Mutating a minibinder against ribosomal protein uL16

The target was large ribosomal subunit protein uL16.

Target sequence: MLMPKRVKYRKTQRGRMKGNSGRGTDVSFGSFGLKAIEPAWITSRQIEAARVAMTRFMKRDGKIWIRIFPDKPVTKKPAETRMGSGKGSPEFWVAVVKPGRIMFEADGVPKEVATEAFRLAAKKLPIKTRFIVRPDYED

Starting binder, a 65-residue minibinder: DIEDLLRRYLRIQRRYIALQRQYEADGDRASPERRRRQARRLENTRIAAQIFLENLLWQIEEAAR

Modelled complex:
Amino acid sequence: MLMPKRVKYRKTQRGRMKGNSGRGTDVSFGSFGLKAIEPAWITSRQIEAARVAMTRFMKRDGKIWIRIFPDKPVTKKPAETRMGSGKGSPEFWVAVVKPGRIMFEADGVPKEVATEAFRLAAKKLPIKTRFIVRPDYED
Amino acid sequence: DIEDLLRRYLRIQRRYIALQRQYEADGDRASPERRRRQARRLENTRIAAQIFLENLLWQIEEAAR
């Protein structure tokens, strides 16, 4: 039985949307962000590879936020094997990313370090990206 | 890439030396706000140099295996 989402009355959701309108596309948690400039499905393995690349370069310094979550299952079962009512188990999971989405954020390290960490992370991702600095960042 | 890391490390080190010289040259004549900004930049540049050096050394060790 599906648990119904509390579609809380429009007032509350409307207010949250207004207060959160920039969160998917602007740096919100750290000083630096990695923004997608192409649409893509990004696999959980790619997200993890990017995370590891950043963590390894930054060592124990700084903090990283992952702003995307691989919540979409993907199956590779052929159509003819879907006879009956069953569907295949997920082969892997993806995050659906649109241009402008901030995928990762970092803080607690100098700008030069974050730039390099994000460059290494971008090599693990299937799309072109852009390095973003929060507008109020002090050198 | 070892060469790229070395080049980046050396650039950061040269910046650190320049910031140290500026900090010493300005001395007490700089406002407290400027002194704090200079100190923060020095510390950040030192940390960046350290991280790049550690990664450079790791890459050299891996290549020597």

All structures and binding outcomes here were computed, not measured.

In the first round, the I51L variant was a weaker predicted binder than its parent, the starting design. I51, on the binder's second helix, had nestled against the target's F57, D61 and V113. With leucine, the binder could not be placed reliably. Leucine is equally greasy but branches farther from the backbone, so shape probably mattered here.

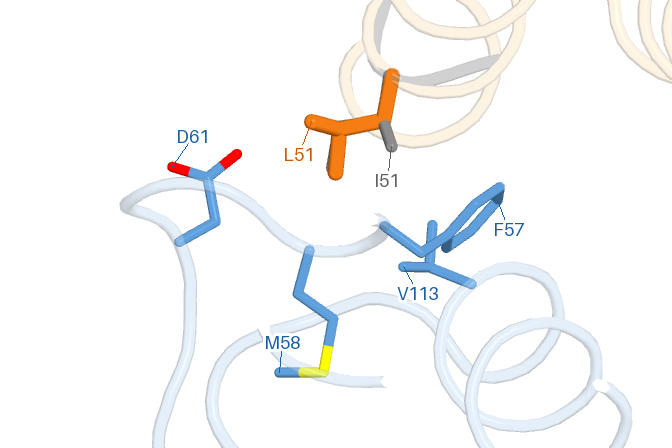
I51L with target residues F57, M58, D61 and V113, showing the old side chain in gray, the new one in orange and the target's residues in blue. Each close-up shows one of several predicted models, with close polar atoms joined by dashes; only those that persist from model to model count as bonds in the text.

With R40H, predicted binding dropped. R40, on the same helix, had formed a salt bridge with the target's E138, which a shorter, mostly uncharged histidine would struggle to keep. The variant's placement was uncertain, however, so that explanation remained a guess.

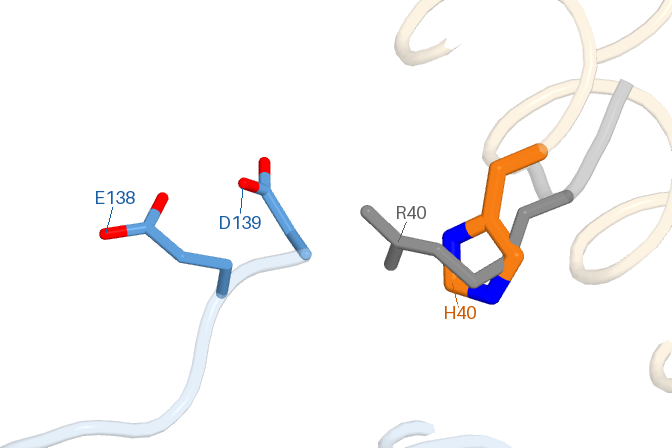
R40H with target residues E138 and D139.

The F52Y form was predicted to grip the target less tightly. The binder's F52 had lain among the target's F57, E112, V113 and E116, and the variant found no dependable binding position. Tyrosine adds only a hydroxyl, which may have been hard to fit or to bury there.

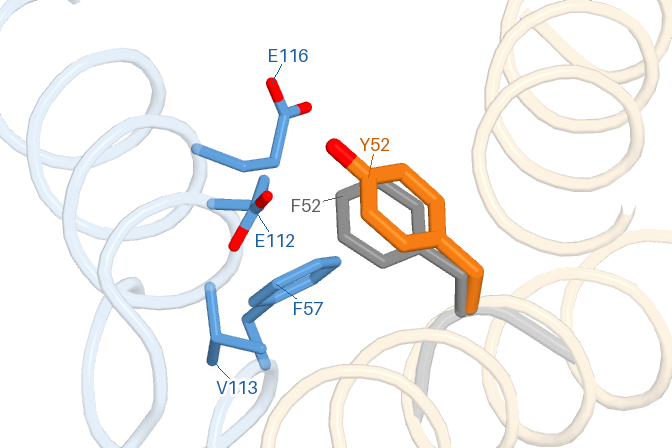
F52Y, laid onto the parent's pose, with target residues F57, E112, V113 and E116.

The F52E variant was also a weaker predicted binder than the parent. Its position on the target was again unresolved. Glutamate removed the ring and would have put a negative charge near the target's E112 and E116, plausibly trading nonpolar contact for repulsion.

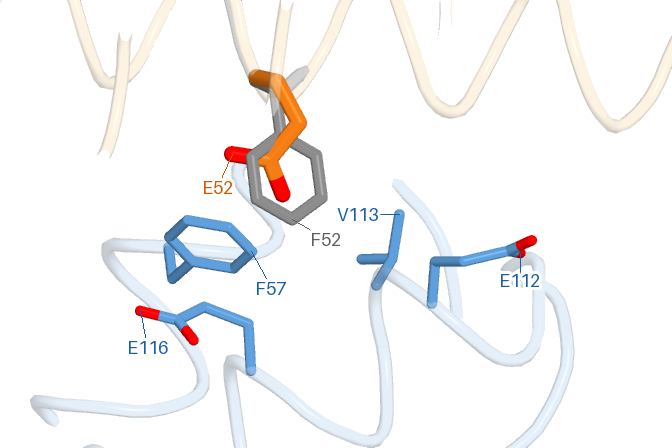
F52E, laid onto the parent's pose, with target residues F57, E112, V113 and E116.

Given Q50R, predicted binding rose, and this variant became the parent. Q50, on the second helix, had made no lasting contact, whereas the longer, positive arginine formed a salt bridge with D61 in a target loop. That pairing likely helped. Elsewhere, the binder's D4 gained a bridge to the target's R119, while R40 lost its bridge to E138, which was evidently dispensable in this design.

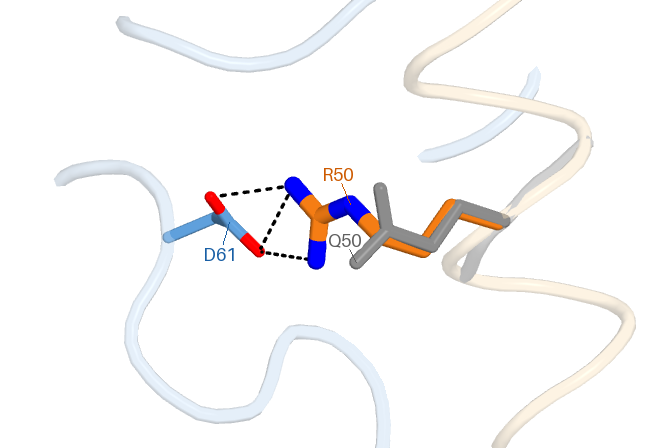
Q50R with target residue D61.

The N55Y form gripped the target more tightly in the prediction and took over as parent. The binder's N55 had touched the target's F57 and hydrogen bonded to its backbone. Tyrosine gave up that bond but lay against both F57 and L120, suggesting that broader nonpolar coverage was worth more. The binder's D4 also lost both its bridge to the target's R119 and its unfavorable closeness to E116.

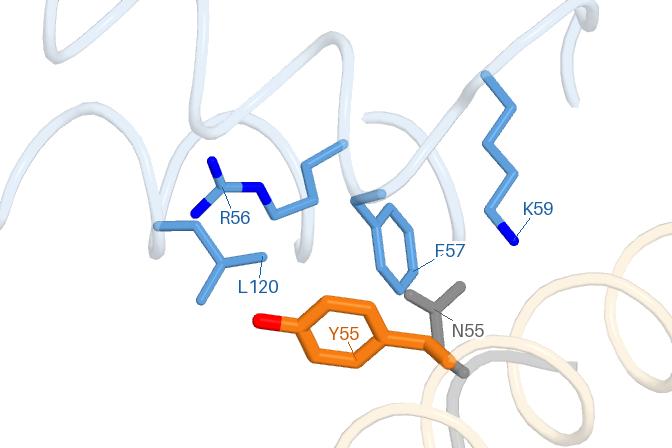
N55Y with target residues R56, F57, K59 and L120.

The Y55I variant was a far weaker predicted binder than this parent. Where tyrosine had spanned the target's F57 and L120, isoleucine left the binder without a trustworthy placement. Being hydrophobic was apparently not enough, and the ring's reach and flat face may have been what counted.

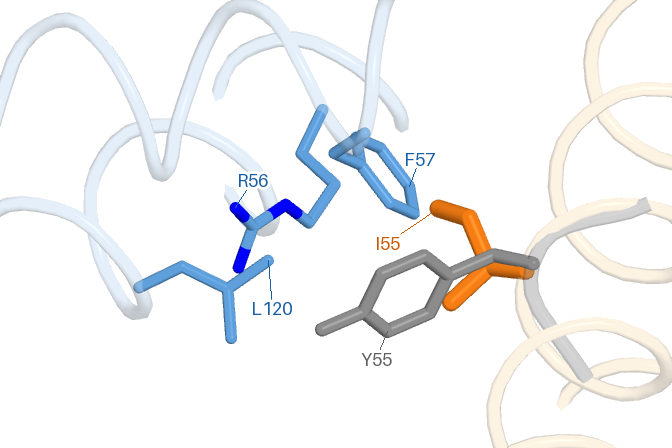
Y55I, laid onto the parent's pose, with target residues R56, F57 and L120.

With Q59M, predicted binding stayed about level, and the parent was kept. Neither glutamine nor methionine at this second-helix position held a contact with the target, so the added nonpolar surface seemingly had nothing to cover.

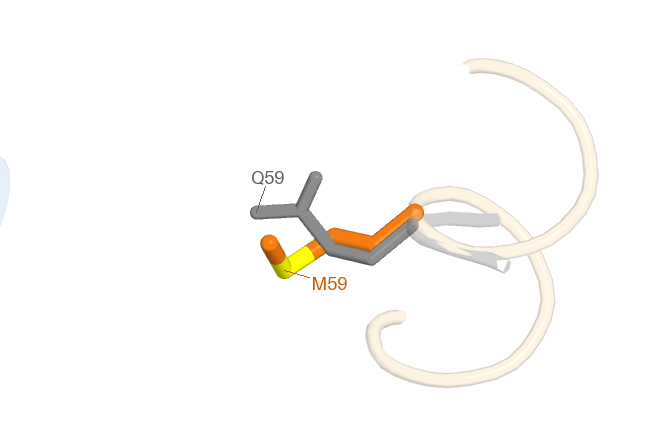
Q59M, with no target residue close enough to be drawn.

The F52I form was predicted to grip far less tightly. The binder's phenylalanine had bridged the target's F57 and the helix bearing E112, V113 and E116, but the isoleucine variant could not be positioned with any certainty. A shorter, branched side chain probably could not fill that space.

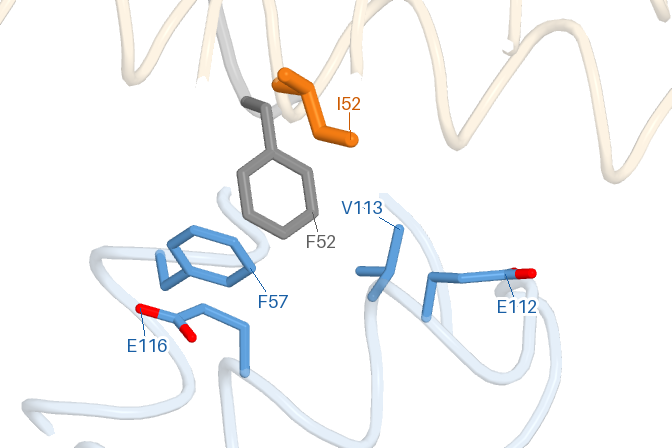
F52I with target residues F57, E112, V113 and E116.

The I51L variant, now made on the parent carrying Q50R and N55Y, was a far weaker predicted binder. Isoleucine's fit against the target's F57, D61 and V113 once more gave way to an uncertain placement. The improvements nearby had not made this position tolerant of leucine.

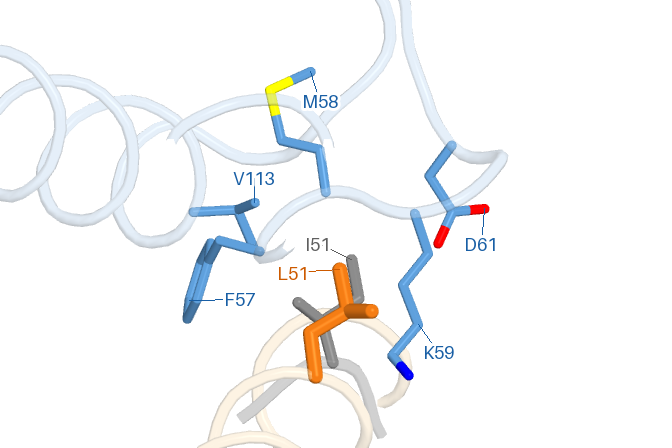
I51L with target residues F57, M58, K59, D61 and V113.

Given W58D, predicted binding rose, and the mutation was carried forward. The tryptophan, late in the binder's second helix, had rested on the target's R56. Aspartate instead formed a salt bridge with the target's K59. This stretch of the target is rich in positive charge, which may be why a small acid suited it better than a bulky ring.

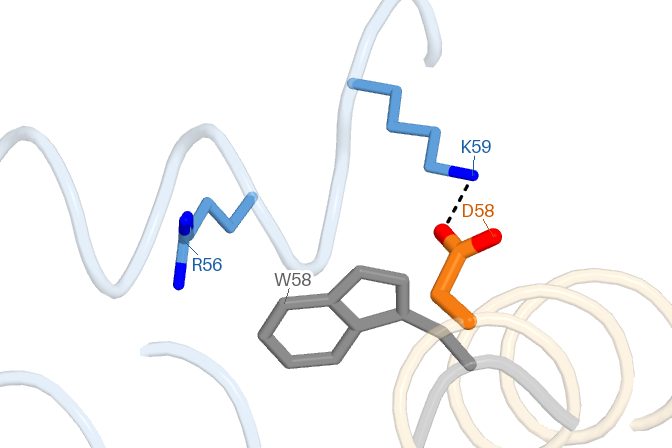
W58D with target residues R56 and K59.

The F52L form had a far looser predicted grip than the new parent. Of phenylalanine's partners on the target, leucine kept only F57, losing E112, V113 and E116. The binder's R50 and I51 also let go of the target's D61, and I12 left E112. New contacts formed from the binder's D4, R8 and A48 to the target's K123, R119 and E112, respectively, without making up the loss. The ring seemed to help hold the whole interface in register.

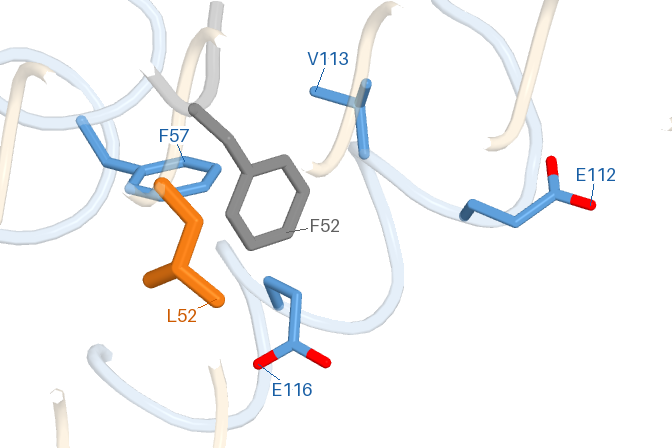
F52L with target residues F57, E112, V113 and E116.

The A48T variant was a stronger predicted binder and became the parent. Alanine, on the binder's second helix, had touched the target's P110, while threonine sat against E112 and V113. Its slightly larger side chain, part polar and part nonpolar, probably filled this mixed patch better.

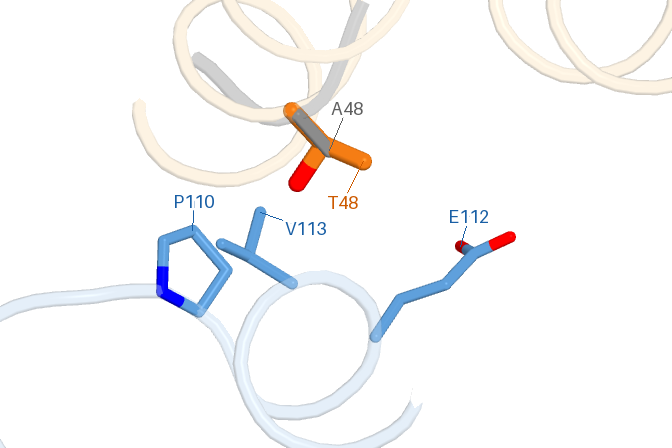
A48T with target residues P110, E112 and V113.

With F52M, predicted binding dropped. In this parent, F52 touched the target's F57 and E116. Methionine retained only F57, and the binder's Y55 lost a contact with the target's R56. A flexible chain apparently could not stand in for the rigid ring.

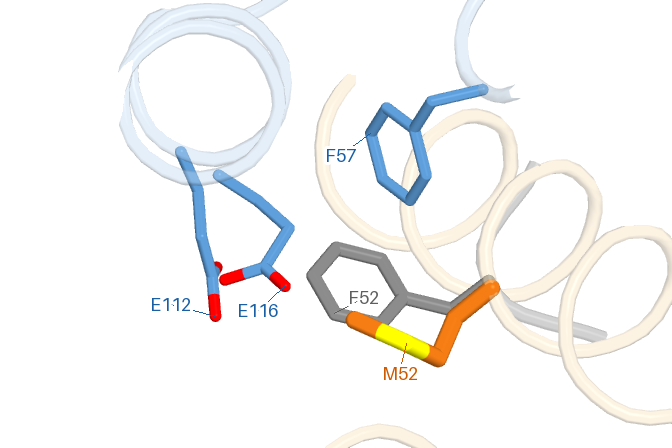
F52M with target residues F57, E112 and E116.

The E24V form was predicted to grip about as tightly as the parent and was not kept. This position on the binder's first helix had no persistent target contact with either residue, which likely explained why removing a charge mattered so little.

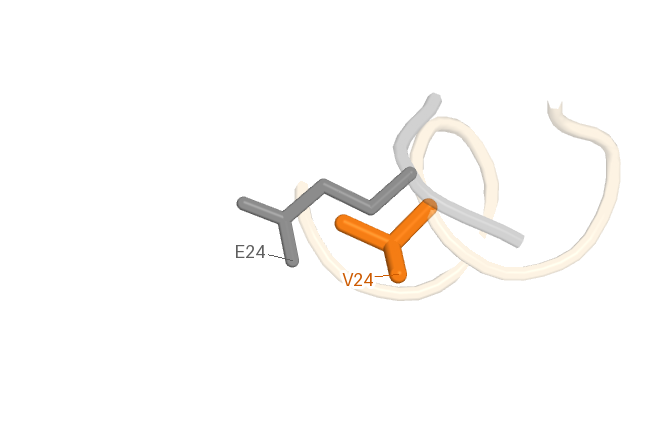
E24V, with no target residue close enough to be drawn.

The L5Q variant was much the same as the parent in predicted binding, so it too was set aside. Leucine, early in the first helix, had no stable partner on the target. Glutamine hydrogen bonded to the target's E116, and the binder's D4 regained its bridge to R119. The contacts did not explain the level result, though exposed polar pairs often gain little over contact with water.

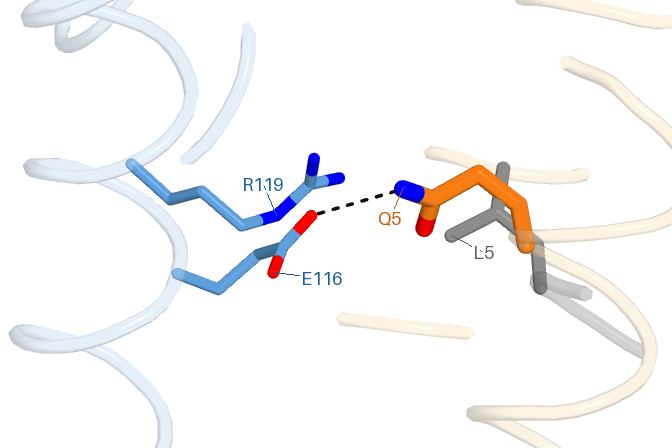
L5Q with target residues E116 and R119.

Given R65Q, predicted binding stayed roughly level, and the parent stood. Neither residue at the binder's C-terminal tip engaged the target consistently, so the charge there appeared unimportant.

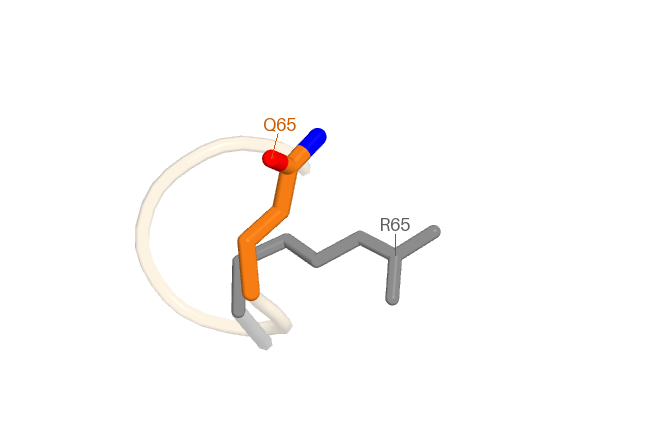
R65Q, with no target residue close enough to be drawn.

The best design overall carried A48T, Q50R, N55Y and W58D. It was predicted to bind far better than the starting design, with a confidently modelled interface.

Final binder: DIEDLLRRYLRIQRRYIALQRQYEADGDRASPERRRRQARRLENTRITARIFLEYLLDQIEEAAR

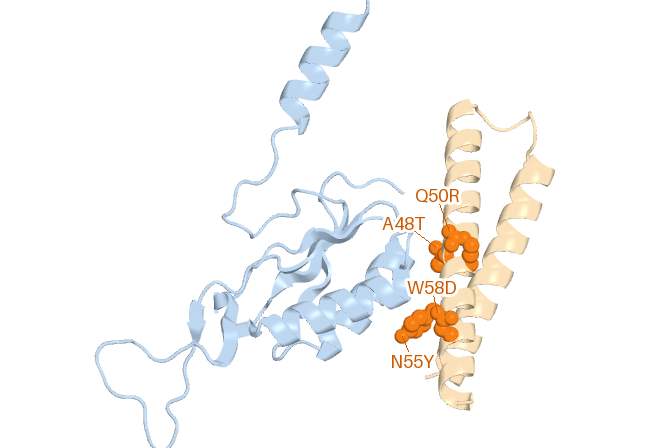
The whole final complex, with the target in pale blue, the binder in pale orange and the side chains that differ from the start as orange spheres.

For this target, the predictions favor a closely fitted core on the binder's second helix, built around the target's F57. That means isoleucine at binder position 51, phenylalanine at 52, and tyrosine at 55, where the ring also reaches the target's R56 and L120. Threonine is preferred to alanine at 48, against the target's E112 and V113, with the binder's N44 and I47 resting on the target's P110.

Around that core, the predictions favor complementary charges: arginine at binder position 50 for the target's D61, and aspartate at 58 for its K59. On the first helix, R8 and R15 pair with the target's E116 and E112, and I12 leans on E112, although none of these three was mutated.

The predictions disfavor even conservative swaps in the core, including leucine at 51, isoleucine at 55, and every replacement tried at 52, whether aromatic, aliphatic or acidic. Histidine at 40 also fared worse in the starting design. The mutations tried at 5, 24, 59 and 65 offered no clear predicted gain, even when one added a hydrogen bond.